Reading the interface between a minibinder and a hemerythrin-like protein

The starting design is a 69-residue minibinder that lays two helices against a helical face of its target, a hemerythrin-like metal-binding protein from Desulfovibrionaceae. All structures and binding outcomes here are computed, not measured.

Target sequence: MQQIRFDDSLRTGFAPIDEQHELFLGMLSELGAQIAAGEHRQGVLDAFQGMRLYADGHFTDEEALMAEAGYPELLPHCQLHETFRQMVGELEGRAGEGPGLLSLETLEFLGAWFIGHIQNEDQRFAAFARAGRPA

Starting design: SLTRRERAALLASQQPAVSRFLTRMLTRLIREALANPEGGEARERGVRDAISMVSRMTAFFAPEFKRRA

Modelled complex:
Amino acid sequence: MQQIRFDDSLRTGFAPIDEQHELFLGMLSELGAQIAAGEHRQGVLDAFQGMRLYADGHFTDEEALMAEAGYPELLPHCQLHETFRQMVGELEGRAGEGPGLLSLETLEFLGAWFIGHIQNEDQRFAAFARAGRPA
Amino acid sequence: SLTRRERAALLASQQPAVSRFLTRMLTRLIREALANPEGGEARERGVRDAISMVSRMTAFFAPEFKRRA
Repeated sequence: MQQIRFDDSLRTGFAPIDEQHELFLGMLSELGAQIAAGEHRQGVLDAFQGMRLYADGHFTDEEALMAEAGYPELLPHCQLHETFRQMVGELEGRAGEGPGLLSLETLEFLGAWFIGHIQNEDQRFAAFARAGRPA
Repeated sequence: SLTRRERAALLASQQPAVSRFLTRMLTRLIREALANPEGGEARERGVRDAISMVSRMTAFFAPEFKRRA
């Protein structure tokens, strides 16, 4: 899972958010490592529950920050977060149905989606906040 | 603030699946760090990094009660 990795190019400038991004990518990398090491059905299910709960808490924190700053694109941003929640929930359901229904390719897609979200959508908020002097 | 032990116990009580995942992650990361062929300092750094990452994840899921100064 070499492409699921946090680096400085993903930094938004909001340290708590950057910390949460690093930790989430670490969770994806760990899930990939567990799948590559062999099937650990309960371990994979535990990882998905952790990932789902982490993503939900992280998105809630981001949305609160955006609301406090008066970010005009808050609603479209929340819709992207909801799409990700639904994706993770669907994959968690597939993992519960059988250990062979998940692949490293699927995790790579989740990682790429999340990295793209940081690079495109979270950076847009960061630019807005810098121009407007966030609260 | 909560000690590391108190935070881990709170996480295990409130979010048992998360607690199991983080325990497995820590065990695997420490094993990987100790297998580092560079030895010595690299192994110690790897163990510290694993503990740090898992502790930071634990703090996210089990936030401590803040006391006023």

The binder's Phe21, Met57, Phe60 and Phe61 cover a largely nonpolar patch that includes the target's Leu23, Met27, Ala47, Gly50, Leu53 and Tyr54. Around it, the binder's Arg20, Arg28 and Arg56 form salt bridges with acidic target residues. Each trial alters the incumbent, the best design so far, and its substitutions carry forward only if the variant replaces it.

Trial 1. Does alanine in place of Val18, with lysine in place of Arg24, raise predicted binding? Val18 grazes the target's Gly50 and Leu53, while Arg24 rests against its Gln34.

Result: It doesn't; it lowers it sharply, and the variant has no reliable pose. Both side chains shrink, so lost packing is one possible cause.

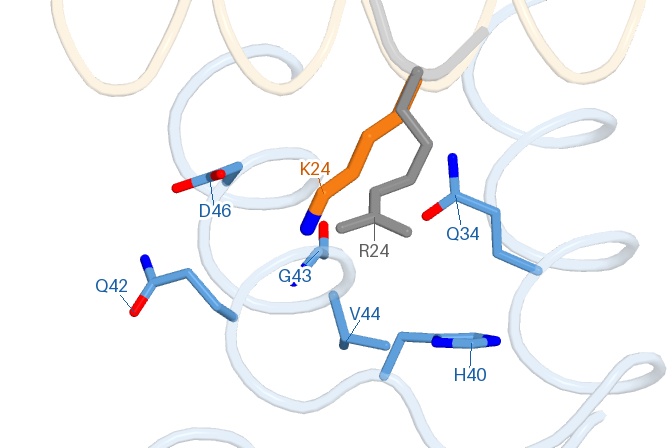
Lysine (orange) in place of Arg24 (gray), overlaid on the incumbent's pose, with target residues including Gln34 and Asp46 in blue. The close-ups each come from a single predicted structure, whose polar contacts are dashed; a bond that most other predictions lack is treated as absent in the text.

Trial 2. Is predicted affinity enhanced by phenylalanine in place of Leu29 and aspartate in place of Phe61? Leu29 brushes the target's Glu30, and Phe61 sits among its Met27, Gly50, Leu53 and Tyr54.

Result: No, it is diminished, and the binder's placement is uncertain. Burying a charge among nonpolar neighbours is costly, which makes the aspartate a plausible cause.

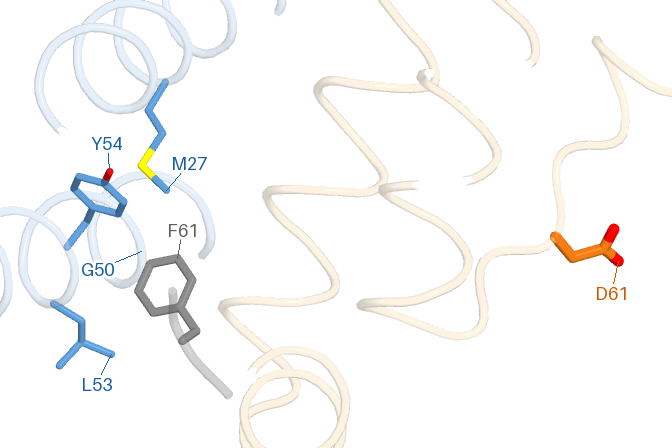
Aspartate in place of Phe61, overlaid on the incumbent's pose, with target Met27, Leu53 and Tyr54.

Trial 3. With isoleucine in place of Phe21 and lysine in place of Arg28, is the binder expected to hold on as well as before? Phe21 contacts the target's Met27, Glu30, Asp46 and Ala47, and Arg28 pairs with that same glutamate.

Result: No, it is predicted to hold on less well, with no clear pose. Isoleucine may cover less surface than the ring, and lysine may make a poorer salt bridge.

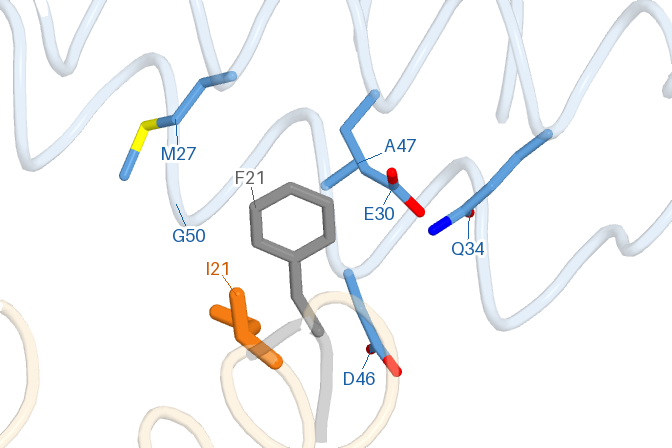
Isoleucine in place of Phe21, overlaid on the incumbent's pose, with target Met27, Glu30 and Ala47.

Trial 4. Would you say histidine in place of both Met25 and Arg56 raises predicted binding? Met25 lies against the target's Glu30, while Arg56 touches its Leu23 and forms salt bridges with its Glu19 and Glu22.

Result: It doesn't; it lowers it greatly, leaving no dependable pose. Histidine is short and mostly uncharged at neutral pH, so it probably cannot sustain arginine's salt bridges.

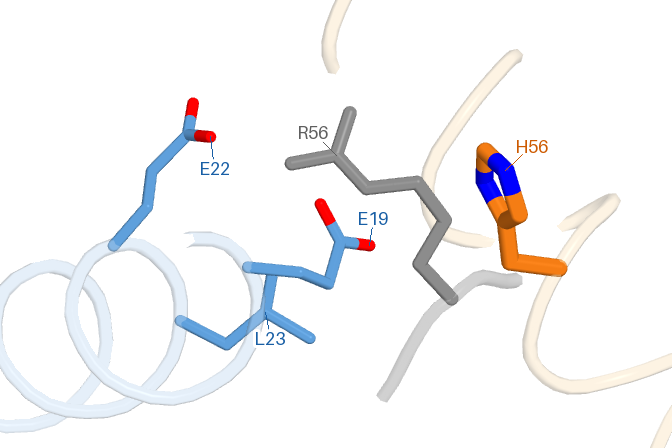
Histidine in place of Arg56, overlaid on the incumbent's pose, with target Glu19, Glu22 and Leu23.

Trial 5. Do isoleucine in place of Ala17 and leucine in place of Arg24 enhance modelled affinity? Ala17 nestles against the target's Asp46 and Gln49, and Arg24 against its Gln34.

Result: No, they diminish it, and the new contacts are uncertain. Isoleucine may crowd a spot that fits alanine, and leucine may suit its polar neighbour poorly.

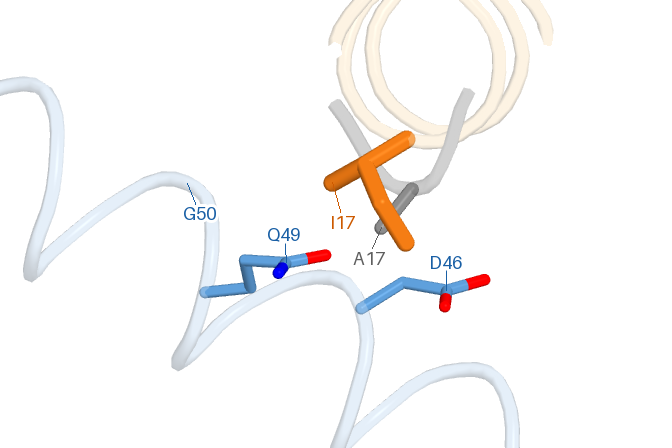
Isoleucine in place of Ala17, overlaid on the incumbent's pose, with target Asp46 and Gln49.

Trial 6. Does the modelled binder hold on as well with arginine in place of Glu44 and valine in place of Arg68? Neither original residue touches the target consistently.

Result: No, its predicted hold is far weaker, with no settled pose. The contacts do not explain this loss.

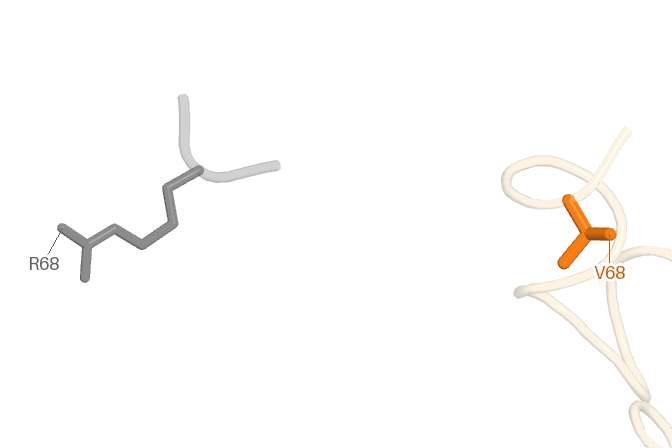
Valine in place of Arg68, overlaid on the incumbent's pose, with no target residue near enough to draw.

Trial 7. Does tyrosine in place of Arg24, with leucine in place of Phe60, raise computed binding? Arg24 meets the target's Gln34, and Phe60 lies against its Gln20, Tyr54 and Gly57.

Result: It doesn't; it lowers it, and no trustworthy pose emerges. Leucine may fit the target's Tyr54 and Gly57 less well than a flat ring, though either substitution could be responsible.

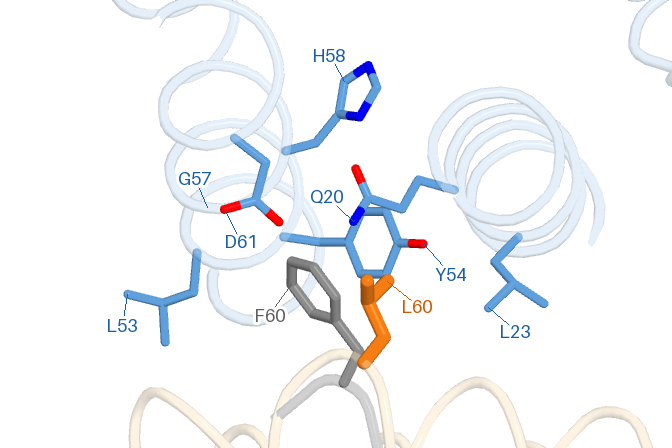
Leucine in place of Phe60, overlaid on the incumbent's pose, with target Gln20, Tyr54 and Gly57.

Trial 8. Does a variant with glutamine in place of Arg24 and leucine in place of Phe61 show enhanced predicted affinity? Arg24 leans on the target's Gln34, and Phe61 covers the patch around its Met27 and Tyr54.

Result: No, greatly diminished, and the pose is unresolved. Leucine keeps position 61 nonpolar, so shape may matter there too, although every variant lacking Arg24 has also fallen behind.

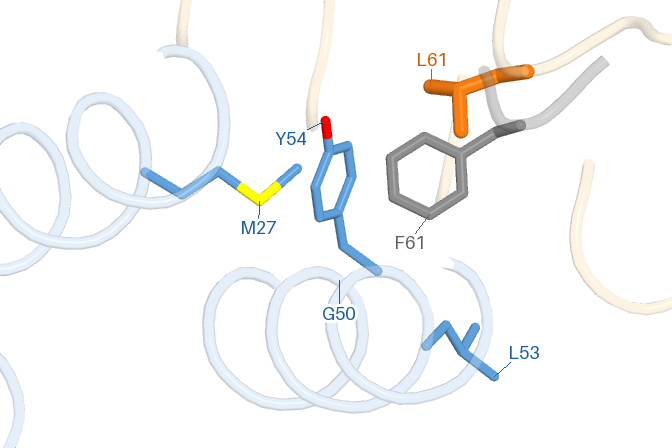
Leucine in place of Phe61, overlaid on the incumbent's pose, with target Met27, Gly50 and Tyr54.

Trial 9. Is the predicted hold as good with aspartate in place of Phe21 and isoleucine in place of Met57? Phe21 reaches the target's Met27, Glu30, Asp46 and Ala47, while Met57 spans its Leu23, Gly26 and Met27.

Result: No, it is much poorer, and the binder cannot be placed reliably. The target's Glu30 and Asp46 probably repel the aspartate, and branched isoleucine may fit less easily than flexible methionine.

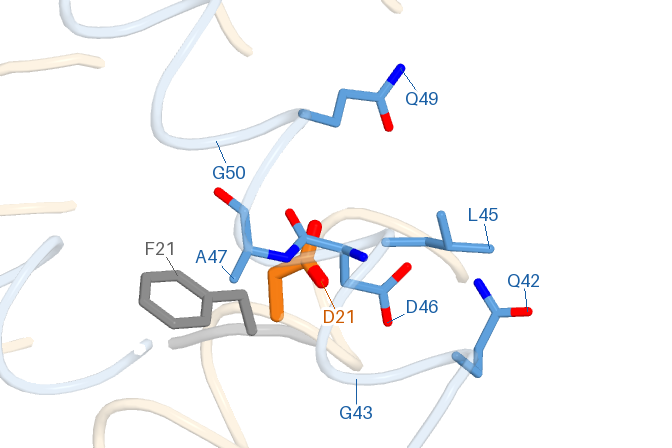
Aspartate in place of Phe21, overlaid on the incumbent's pose, with target Asp46, Ala47 and Gly50.

Trial 10. Would you say glutamate in place of Ala17, with methionine in place of Phe60, raises predicted binding? Ala17 touches the target's Asp46 and Gln49, and Phe60 its Gln20, Tyr54 and Gly57.

Result: It doesn't; it lowers it steeply, with no clear pose. Setting one acid beside another and removing an aromatic ring could both contribute.

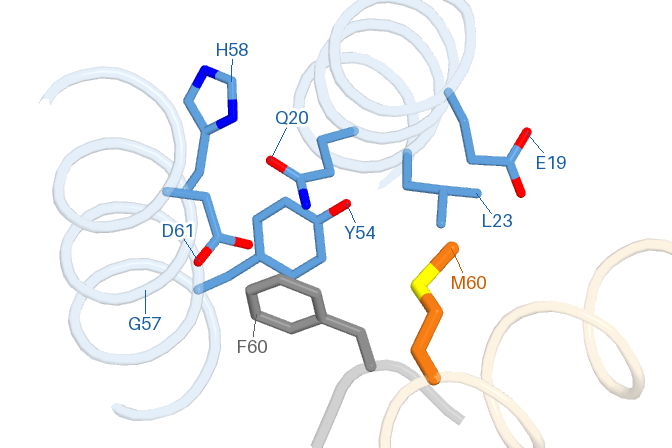
Methionine in place of Phe60, overlaid on the incumbent's pose, with target Gln20, Tyr54 and Gly57.

Trial 11. Is modelled affinity enhanced by tryptophan in place of Phe21 and alanine in place of Pro63? Phe21 contacts the target's Met27, Glu30, Asp46 and Ala47, while Pro63 has no lasting target contact.

Result: Yes, it is enhanced, and this variant becomes the incumbent. Trp21 gives up the target's Glu30, keeps the other contacts and adds its Gly50 and Met51. Ala63 stays off the interface, but the binder's Glu64 and Phe65 now meet the target's Leu53, with Glu64 close to the like charge of target Asp56. The larger ring may fill the patch better, and removing proline may steady the second helix; the trial cannot separate these effects.

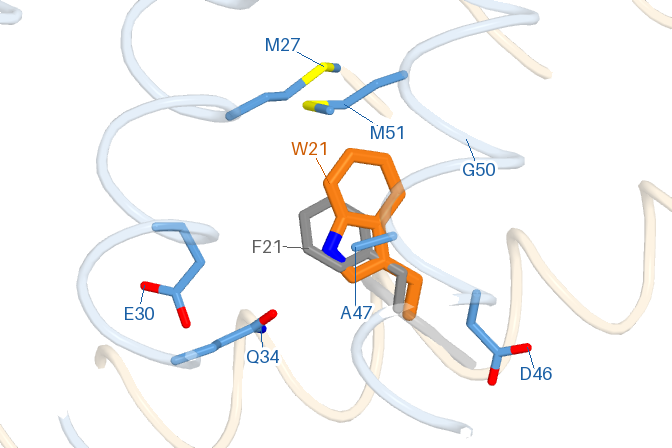
Tryptophan in place of Phe21, with target Met27, Ala47, Gly50 and Met51.

Trial 12. With lysine in place of Arg20 and tyrosine in place of Phe61, is the binder expected to hold on as well? Arg20 forms a salt bridge with the target's Asp46, and Phe61 contacts its Met27, Gly50, Leu53 and Tyr54.

Result: No, it is predicted to hold on far less well, without a dependable pose. Both substitutions look mild, but tyrosine's hydroxyl may lack room or a partner, and lysine cannot copy arginine's hydrogen-bond geometry.

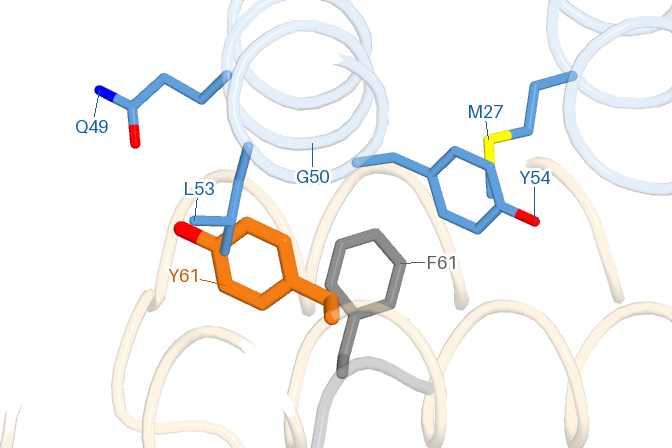
Tyrosine in place of Phe61, overlaid on the incumbent's pose, with target Met27, Gly50 and Tyr54.

Trial 13. Does isoleucine in place of Phe61, with asparagine in place of Arg68, raise computed binding? Phe61 occupies the same nonpolar patch, and in this incumbent Arg68 touches the target's Leu53 and pairs with its Asp56.

Result: It doesn't; it lowers it greatly, and the placement is uncertain. Losing a ring and a salt bridge together is a likely explanation.

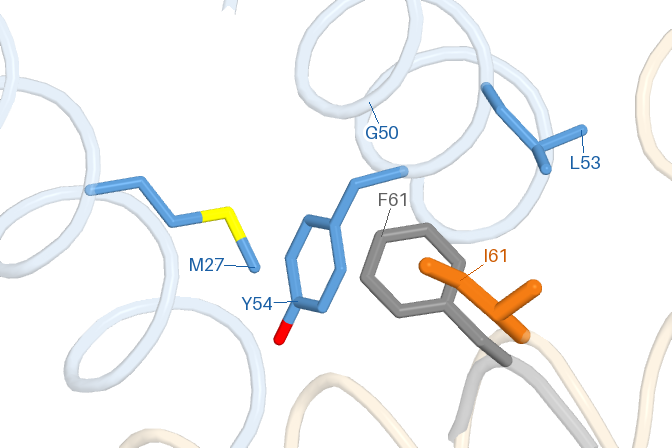
Isoleucine in place of Phe61, overlaid on the incumbent's pose, with target Met27, Leu53 and Tyr54.

Trial 14. Do serine in place of Trp21 and leucine in place of Met57 enhance predicted affinity? Trp21 covers the target's Met27, Asp46, Ala47, Gly50 and Met51, while Met57 touches its Leu23 and Met27.

Result: No, they diminish it sharply, and no reliable pose remains. Small, polar serine probably leaves the tryptophan's space unfilled; the leucine's share is unknown.

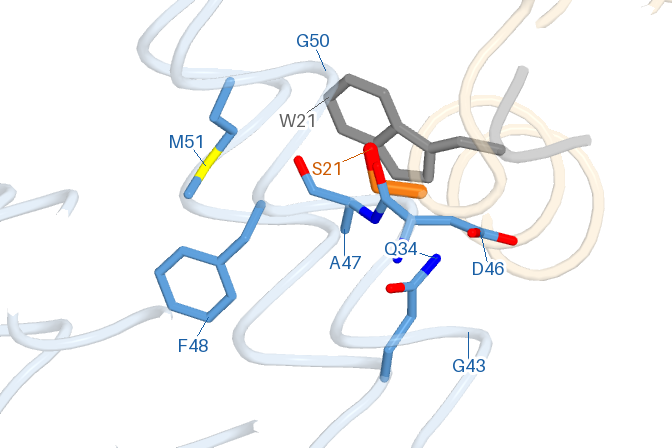
Serine in place of Trp21, overlaid on the incumbent's pose, with target Ala47, Gly50 and Met51.

Trial 15. Does the modelled binder hold on as well with leucine in place of Phe61 and isoleucine in place of Arg68? Both original residues touch the target's Leu53, with Phe61 also covering its Met27, Gly50 and Tyr54, and Arg68 bridging to its Asp56.

Result: No, its predicted hold is far weaker, and the new contacts are unclear. Isoleucine cannot form the salt bridge, and leucine again seems a poor stand-in for the ring.

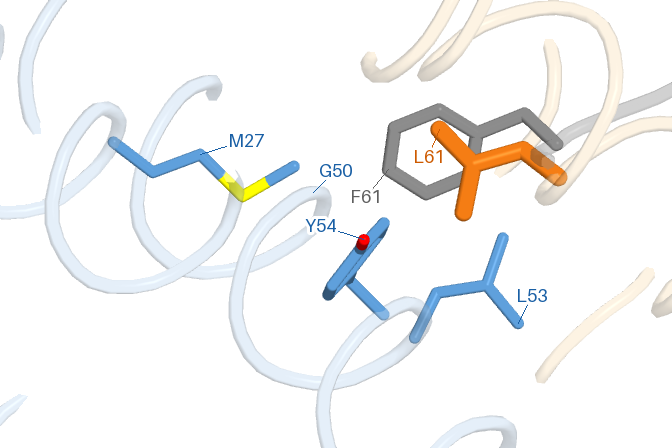
Leucine in place of Phe61, with target Met27, Gly50, Leu53 and Tyr54.

Trial 16. Would you say isoleucine in place of Met25, with phenylalanine in place of Met53, raises predicted binding? Met25 rests on the target's Glu30, and Met53 just reaches its Leu23.

Result: It does, and both substitutions join the incumbent. Ile25 keeps the contact with the target's Glu30, while Phe53 settles against its Leu23 and Gly26. The binder's Trp21 gains a hydrogen bond to target Gln34, and binder Glu64 no longer sits close to target Asp56. Glycine leaves a helix surface open to a flat ring, so the new packing plausibly helps, though Ile25 may contribute too.

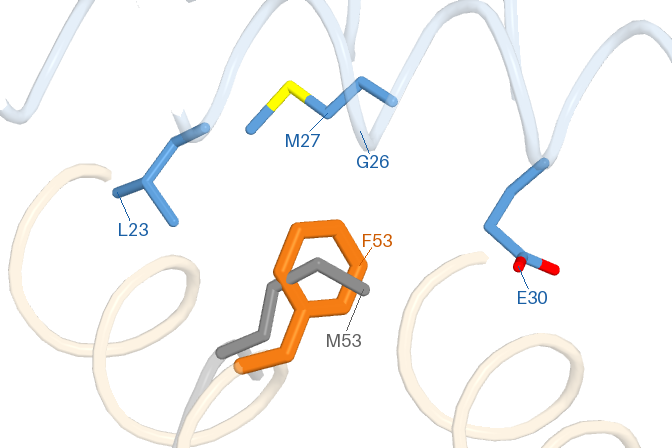
Phenylalanine in place of Met53, with target Leu23, Gly26 and Met27.

Trial 17. Is computed affinity enhanced by alanine in place of Pro16 and tryptophan in place of Phe60? Pro16 makes no consistent contact, and Phe60 lies against the target's Gln20, Tyr54 and Gly57.

Result: Yes, it is enhanced, and both substitutions are kept. Trp60 trades the target's Gln20 for its Leu53 and retains the other contacts, while Ala16 stays off the interface. The binder's Arg56 regains a salt bridge with target Glu19, although binder Phe61 loses touch with target Leu53 and binder Arg67 loses a bridge to target Asp61. The broader ring may cover this nonpolar surface better, and alanine may favor the first helix.

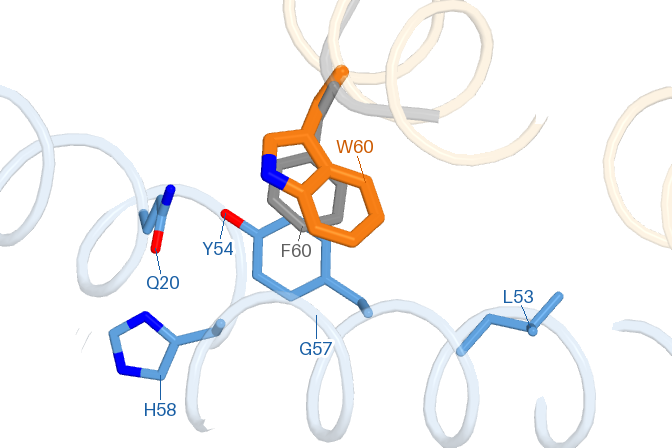
Tryptophan in place of Phe60, with target Leu53, Tyr54 and Gly57.

This variant is the best overall and is predicted to bind far better than the starting design. It carries Ala16, Trp21, Ile25, Phe53, Trp60 and Ala63.

Final design: SLTRRERAALLASQQAAVSRWLTRILTRLIREALANPEGGEARERGVRDAISFVSRMTAWFAAEFKRRA

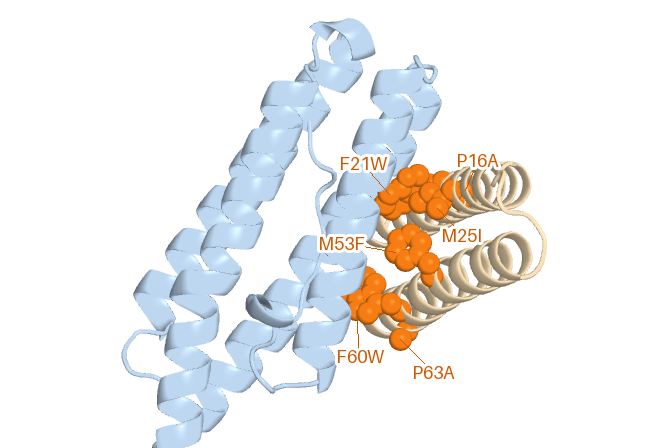
The whole final complex, with the target pale blue, the binder pale orange and the side chains that differ from the start as orange spheres.

What does this target want from a binder? Because the substitutions come in pairs, lessons about single positions are inferences. The predictions favor broad aromatic side chains over the target's glycines and their nonpolar neighbours: binder Trp21 at target Met27, Gly50 and Met51, binder Phe53 at target Leu23 and Gly26, and binder Trp60 at target Leu53, Tyr54 and Gly57. At binder position 61 they favor phenylalanine, since variants carrying aspartate, leucine, isoleucine or even tyrosine all fall behind.

Around that core, the predictions favor keeping the binder's small Ala17 and flexible Met57, along with arginines facing the target's acids. In the final design, Arg20 pairs with target Asp46, Arg24 with target Glu39, Arg28 with target Glu30, Arg56 with target Glu19 and Glu22, and Arg68 with target Asp56. The favored designs also trade helical prolines for alanine. The predictions argue against shrinking the aromatic rings, exchanging those arginines even for lysine, or putting acids at binder positions 17, 21 or 61.